A binder for this site on a GNAT family acetyltransferase from Pediococcus had to solve a problem of mixed chemistry. A tyrosine and several aliphatic side chains, mostly on helices, lay alongside acidic and basic residues, so nonpolar surface had to be covered without stranding the nearby charges. Every structure and outcome described here was computed, and none was measured.

Target sequence: MQPTIRPVSAFTPQHYDLLLLADPSLKSIASYLSRSTTFEMVADQRLIGLVVVRPLANQTAEIMNLAITPKFQRQHFASQLLEFVIEHTSTTGVQKLRIMTGSTSFTQLYLYQKFGFRCVKVLTDHFVNSGYYSEPIHENNLRLRDAIVFERGLLSD

Starting minibinder, 63 residues: MSFIAKVVKSAFQSGNERIRKAIIREFGSEEAILEFIKENIPDGELVAELQRNLRKFVRELAQ

A model of the two together, with the target as the first chain:
Amino acid sequence: MQPTIRPVSAFTPQHYDLLLLADPSLKSIASYLSRSTTFEMVADQRLIGLVVVRPLANQTAEIMNLAITPKFQRQHFASQLLEFVIEHTSTTGVQKLRIMTGSTSFTQLYLYQKFGFRCVKVLTDHFVNSGYYSEPIHENNLRLRDAIVFERGLLSD
Amino acid sequence: MSFIAKVVKSAFQSGNERIRKAIIREFGSEEAILEFIKENIPDGELVAELQRNLRKFVRELAQ
């Protein structure tokens, strides 16, 4: 399978489903999607995954959403999307890449550290108190409450 | 058309159960979504289609 990564110009139900898989709040997604660039990974006209990148101040960009269609998970496609974003944002003058994930998101915690991200902050009760999540979220048989913020430099270590 | 209007249109025109449930949860009731569709989607035929699909989905959930 030879996937292509490209910007999304027209969102489909499949895109919205993937966005909600990674971030189960329409209100949260609405807060960032229009101010972000979304890239999709596609092969044989099938949506494999997507990543949403939002520019921030101080030559920083944030990955707001990263999701792989369940059928295609655990085949290194998330790594490929992350590698793409690191390379792409490096060419645009961005100096720091930021990502936030749940404290119960063990696969993501491993993935981001593997690619040089470091934990810099904990947002205690983010998934309880932010106003975006009306119902409890469970992940890996644990109540998801806290977000962990990671950062990576884009010039050299 | 606003981002939420685009999502509602997409979900009830061709979306799956997960996104439809997420919209019902966000709005709090079927009635709120019916009114939102009427007020935010300009094409009357599309309004009728989306409202019909929403009502059908809610009936199926109640079974």
């Amino acid at each position: 399978m030879q996937p292509t990564i490209r910007p999304v110009s027209a969102f489909t139900p499949q895109h919205y489903d993937l966005l909600l898989l990674a971030d189960p709040s329409l209100k949260s997604i609405a807060s960032y999607l229009s101010r972000s660039t979304t890239f999709e990974m596609v092969a044989d006209q099938r949506l494999i995954g997507l990543v949403v990148v939002r520019p921030l101040a101080n030559q920083t960009a944030e990955i707001m959403n990263l999701a792989i269609t369940p059928k295609f998970q655990r085949q290194h496609f998330a790594s490929q999307l992350l590698e793409f974003v690191i390379e792409h944002t490096s060419t645009t003058g961005v100096q720091k890449l930021r990502i936030m994930t749940g404290s119960t998101s063990f696969t993501q915690l491993y993935l981001y550290q593997k690619f040089g991200f470091r934990c810099v902050k904990v947002l205690t009760d983010h998934f309880v108190n932010s106003g975006y999540y009306s119902e409890p979220i469970h992940e890996n048989n644990l109540r998801l409450r806290d977000a962990i913020v990671f950062e990576r430099g884009l010039l050299s270590d | 058309m606003s981002f939420i209007a685009k999502v509602v249109k997409s979900a009830f025109q061709s979306g799956n159960e997960r996104i439809r449930k997420a919209i019902i949860r966000e709005f709090g009731s079927e009635e709120a979504i019916l009114e939102f569709i009427k007020e935010n989607i300009p094409d009357g035929e599309l309004v009728a289609e989306l409202q019909r699909n929403l009502r059908k989905f809610v009936r199926e959930l109640a079974q």

In the starting model, the binder's first helix placed F3 against target Y16, I29, A30 and L33, V7 against target Y16 and L26, and S10 against target Y16. Binder N16, in the following loop, hydrogen-bonded to target D17. From the binder's second helix, R18 formed a salt bridge with the same aspartate, I19 met target Y16 and L20, and R25 and E26 lay against target E135 and K27, respectively. Each variant was made by editing the parent, meaning the best binder up to that point.

The paired edits S10I/N16S gave a predicted gain over the starting design. Isoleucine at position 10 kept the contact with target Y16 and extended to P13, while serine at position 16 preserved the hydrogen bond to target D17. Binder R18 also reached target L20, and binder I19 added target P13 and D17. Better nonpolar coverage was a plausible cause, although neither edit was tested alone. Both were carried forward.

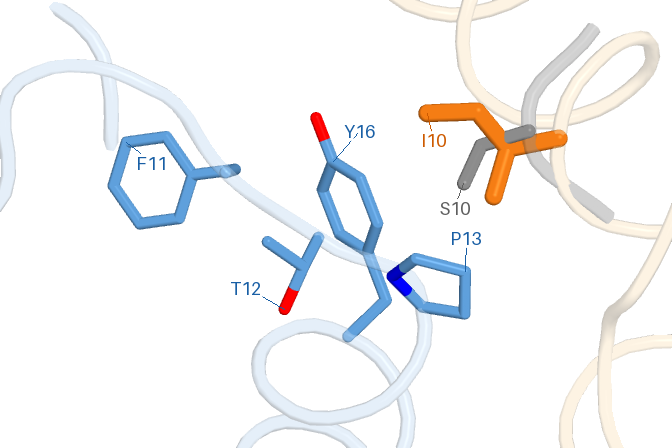
The S10I site, with the old side chain in gray, the new one in orange, and target residues including P13 and Y16 in blue. These views use one predicted model apiece and draw its polar contacts as dashes; the text counts only contacts that most of the models share.

With F3K, predicted affinity decreased sharply. The phenylalanine had occupied the nonpolar patch formed by target Y16, I29, A30 and L33, and the lysine variant could not be placed reliably on the target. A charged amine was probably a poor substitute for a ring on this surface.

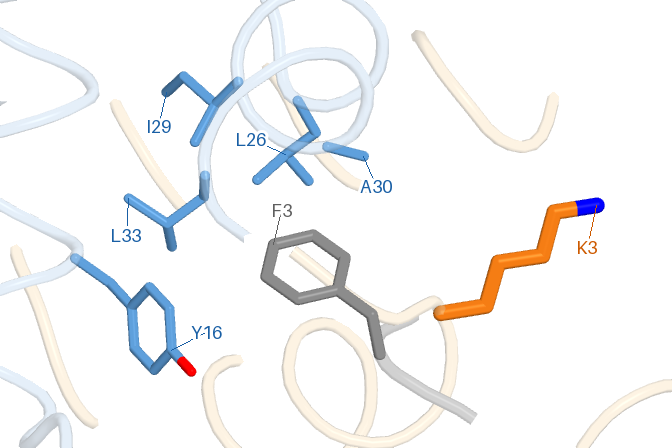
F3K laid onto the parent's pose, near target Y16, I29, A30 and L33.

I19V, in the second helix, left predicted affinity about the same. The shorter valine still met target Y16, D17 and L20 but no longer reached P13, which suggested that this proline contact was dispensable at position 19. The parent was retained.

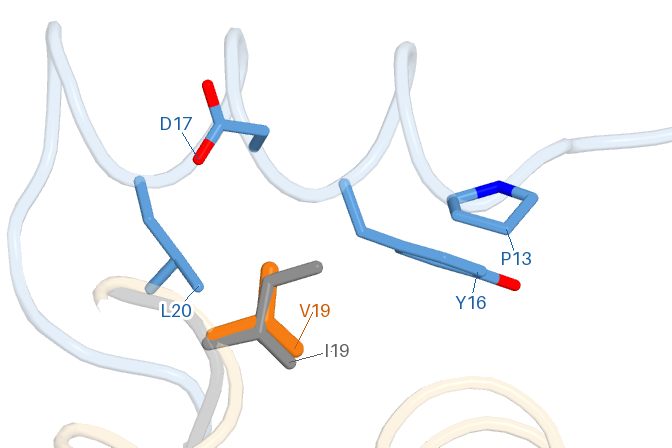
I19V beside target P13, Y16, D17 and L20.

The predicted effect of I19M was positive, and this variant became the parent. Methionine lay against target P13, Y16 and L20, as isoleucine had, but gave up D17, so the contacts alone did not explain the gain. Its flexible, unbranched chain may have followed the surface better than the β-branched isoleucine or valine.

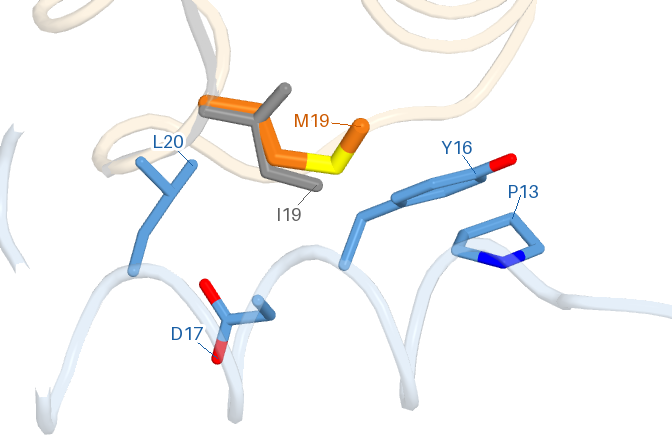
I19M among target P13, Y16, D17 and L20.

V7I was essentially neutral in the predictions and was not kept. Both side chains reached from the first helix to target Y16 and L26, so the extra carbon appeared to be tolerated without finding a new partner.

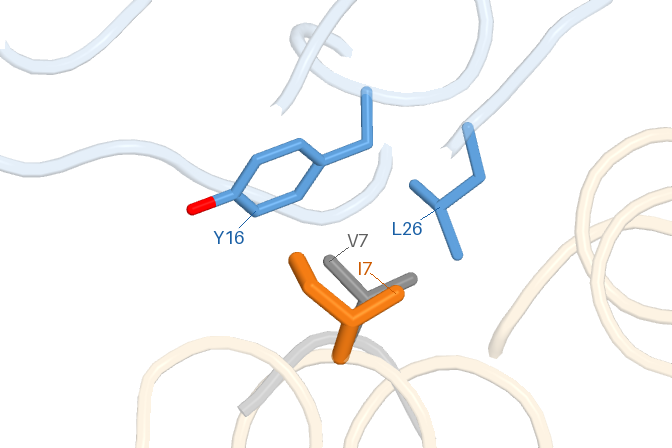
V7I with target Y16 and L26.

M19W produced a large predicted loss. Where methionine had rested against target P13, Y16 and L20, tryptophan left the binder without a dependable modelled pose. The rigid indole was probably too bulky for this part of the interface, despite being largely nonpolar.

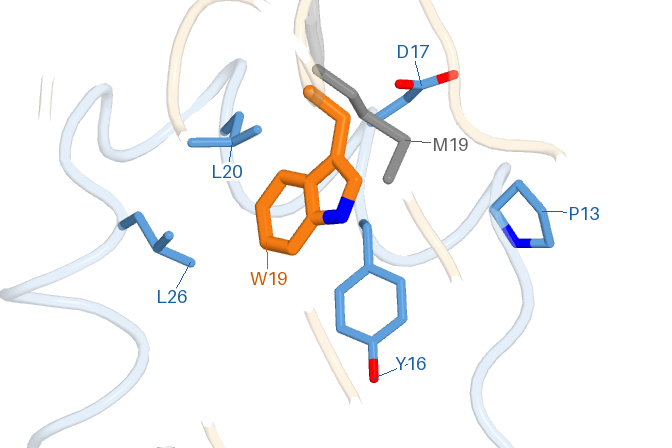
M19W near target P13, Y16, D17, L20 and L26.

The V7L variant was less likely to bind, by the model. Leucine kept target Y16 but lost L26, and binder M19 separated from target P13. A new salt bridge between binder R25 and target E135 did not make up the difference. Since isoleucine, of equal size, had been tolerated, the position seemed to prefer a β-branched shape.

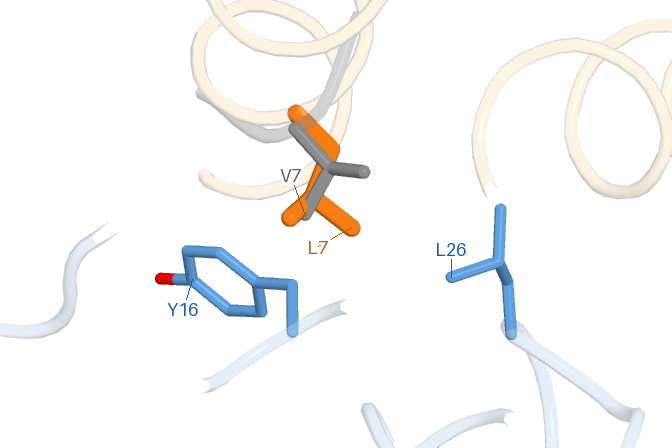
V7L alongside target Y16 and L26.

Combining M19F/R25K had a negative predicted effect. Phenylalanine retained methionine's partners, target P13, Y16 and L20. Lysine formed a salt bridge with target E135 but lacked arginine's hydrogen bond to the backbone of target P24. Elsewhere, binder F3 lost target Y16 and binder R18 lost target L20, while binder E26 gained target L26. The ring may have displaced its neighbours, but the loss could not be assigned to either edit.

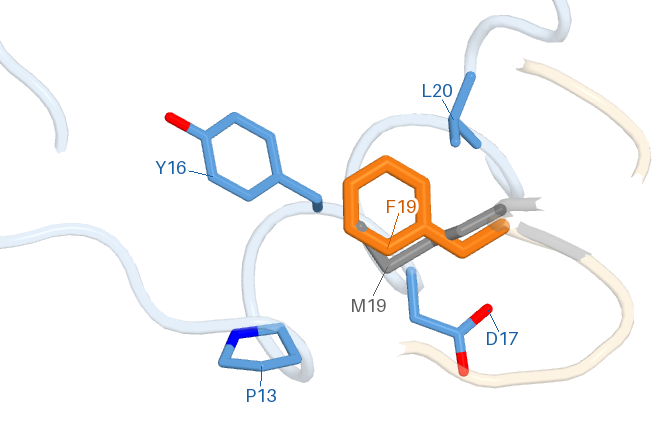
The M19F edit with target P13, Y16, D17 and L20.

F3W decreased predicted affinity. In this parent, phenylalanine touched target Y16, A30 and L33, and tryptophan kept these while adding L26 and I29. The contacts therefore did not account for the result. The larger ring may have fitted less comfortably even as it reached more of the target.

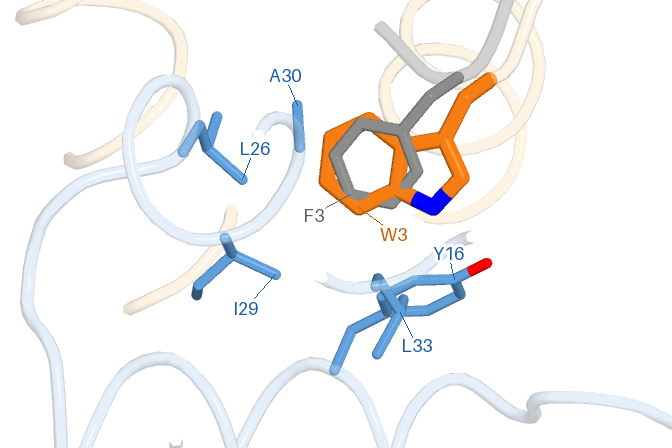
F3W amid target Y16, L26, I29, A30 and L33.

For R18E, the predicted effect was strongly negative. Arginine had paired with target D17 while lying along L20 and L21, whereas glutamate only grazed D17. Binder E26 gained a contact with target L26, to no evident benefit. Reversing the charge removed both the salt bridge and the leucine contacts, and probably introduced repulsion from the aspartate.

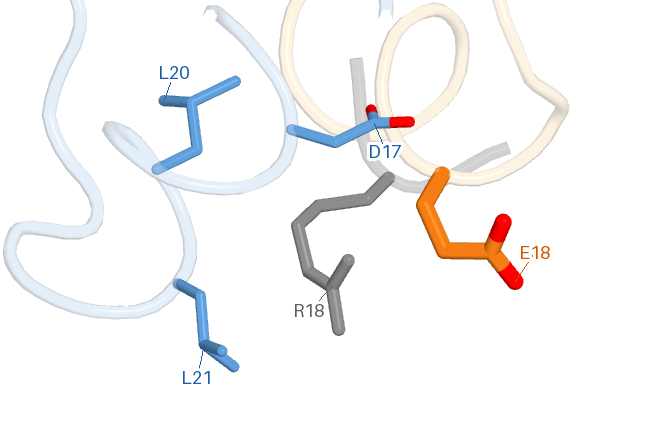
R18E beside target D17, L20 and L21.

I4A/V7L, both in the first helix, gave a predicted loss. Binder I4 and V7 had each touched target L26, but alanine made no persistent contact and leucine met only target Y16. Binder F3 and M19 also lost target Y16 and P13, respectively, while binder R25 gained a salt bridge to target E135. Because V7L was unfavorable by itself, the contribution of I4A remained uncertain.

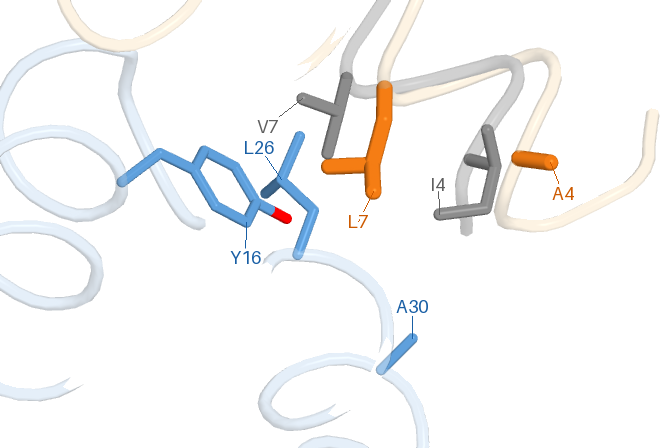
I4A/V7L near target Y16, L26 and A30.

R18K made the binder less likely to bind, according to the model. Lysine preserved the positive charge but only brushed target D17, L20 and L21, without the salt bridge. Binder I10 lost target Y16 and binder M19 lost target P13 and L20, although binder E26 gained target L26. Charge alone thus seemed insufficient, with arginine's reach and broad guanidinium group probably letting it engage the acid and the leucines together.

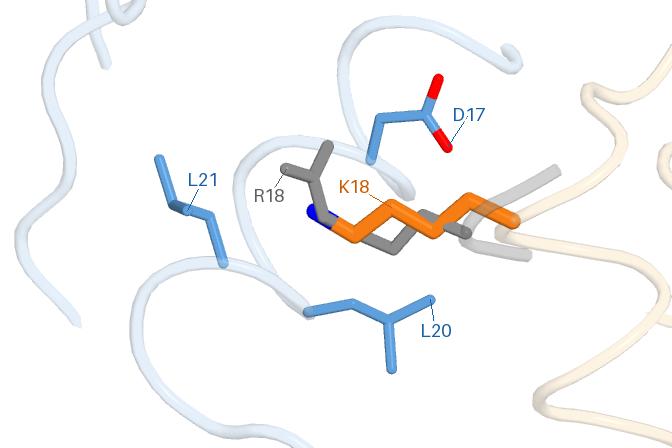
R18K with target D17, L20 and L21.

Predicted affinity fell steeply with M19W/I23N. In the parent, M19 had met target P13, Y16 and L20, and I23 had met target L26, but the variant yielded no trustworthy arrangement of the complex. M19W alone had behaved similarly, so little could be inferred about asparagine at position 23.

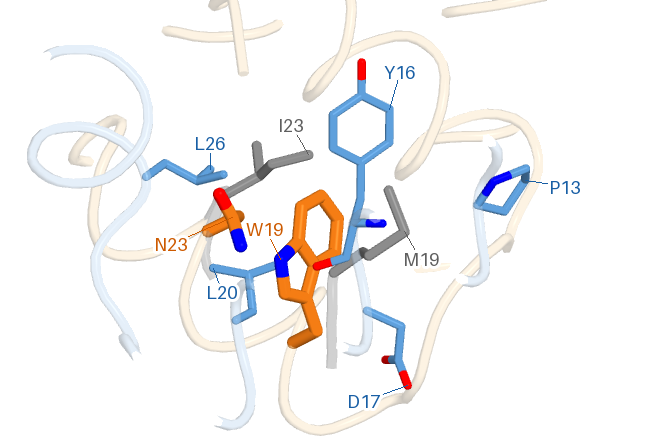
M19W/I23N overlaid on the parent's pose, with target P13, Y16, L20 and L26.

M19K led to a large predicted loss. The model could not settle on a placement for the binder once methionine's contacts with target P13, Y16 and L20 were at stake. Lysine is similarly long and flexible, so the likely difficulty was burying its charge against nonpolar residues, even with target D17 nearby.

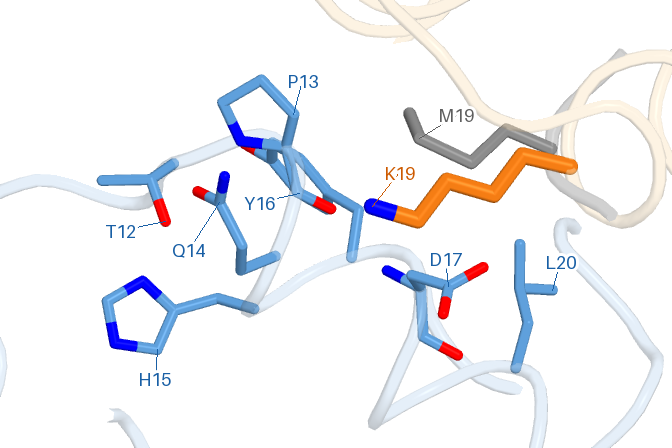
M19K laid onto the parent's pose, near target P13, Y16, D17 and L20.

The S16K/R18L variant was much less likely to bind, by the model. Lysine in the loop made only glancing contact with target D17, in place of serine's hydrogen bond. Leucine touched that aspartate but could not form a salt bridge and missed target L20 and L21, and binder M19 also lost target L20. Depriving the carboxylate of its polar partners was a likely cause, although the share of each edit was unresolved.

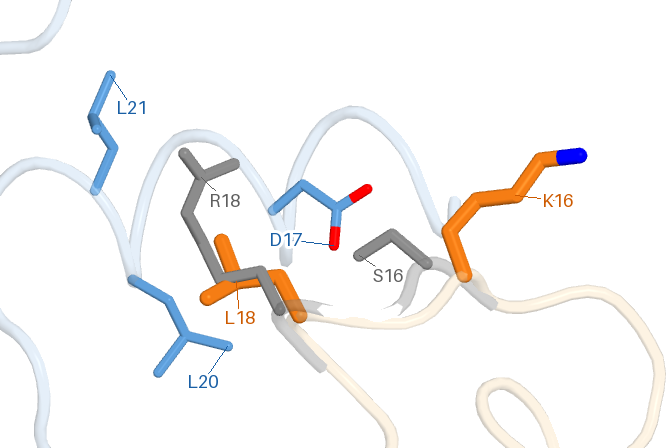
S16K/R18L around target D17, L20 and L21.

I23V produced a large predicted gain and was carried into the parent. Isoleucine had rested against target L26, which valine scarcely reached. Meanwhile, binder F3 gained target I29 and binder E26 gained target L26, while binder M19 lost target P13. The reduced contact at position 23 did not itself explain the gain, but trimming this second-helix side chain may have let the surrounding residues settle more favorably.

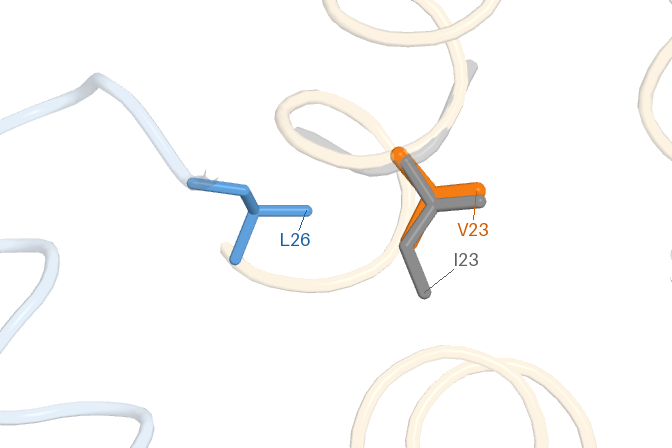
I23V next to target L26.

On this parent, R18H decreased predicted affinity. Histidine hydrogen-bonded to target D17 and touched L20, but lacked arginine's salt bridge and its contact with target L21. Binder I4 shifted from target L26 to A30, binder M19 and A22 lost target L20 and L26, respectively, and binder E26 gained a hydrogen bond to the backbone of target L26. The shorter, mostly neutral side chain appeared to fill only part of arginine's role.

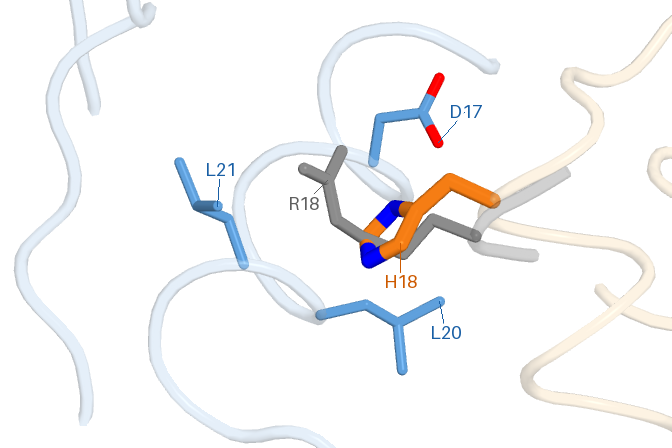
R18H alongside target D17, L20 and L21.

M19K, repeated on the parent containing V23, had a strongly negative predicted effect. Methionine had contacted target Y16, D17 and L20 here, and with lysine the modelled pose was again unreliable. The apparent intolerance of a positive charge at this position thus held in both backgrounds.

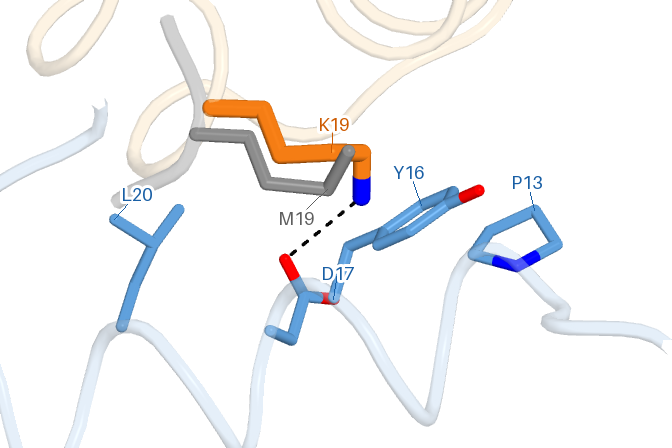
M19K with target P13, Y16, D17 and L20.

The best design overall carried S10I/N16S/I19M/I23V. It showed a large predicted gain over the start, and its interface was modelled with confidence.

Final sequence: MSFIAKVVKIAFQSGSERMRKAVIREFGSEEAILEFIKENIPDGELVAELQRNLRKFVRELAQ

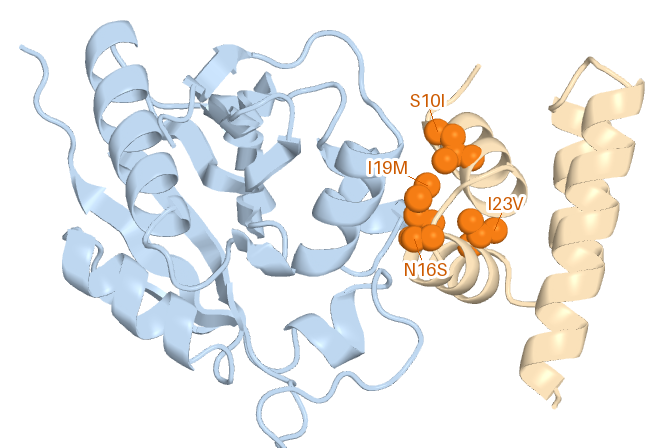
The whole final complex, with the target in pale blue, the binder in pale orange, and side chains that differ from the start as orange spheres.

Taken together, the predictions favored a closely fitted nonpolar face over target Y16, L20 and L26, with polar partners for target D17. On the binder's first helix, this meant phenylalanine at position 3 for the patch around target I29, A30 and L33, and valine or isoleucine at position 7 to span target Y16 and L26. Isoleucine at position 10, against target P13 and Y16, was favored jointly with serine at position 16, which hydrogen-bonded to target D17. The second helix did best with arginine at position 18 to engage target D17, L20 and L21, flexible methionine at position 19, and valine rather than isoleucine at position 23. The predictions argued against lysine or tryptophan at positions 3 and 19, leucine at position 7, and every tested replacement of binder R18, including one that kept its charge.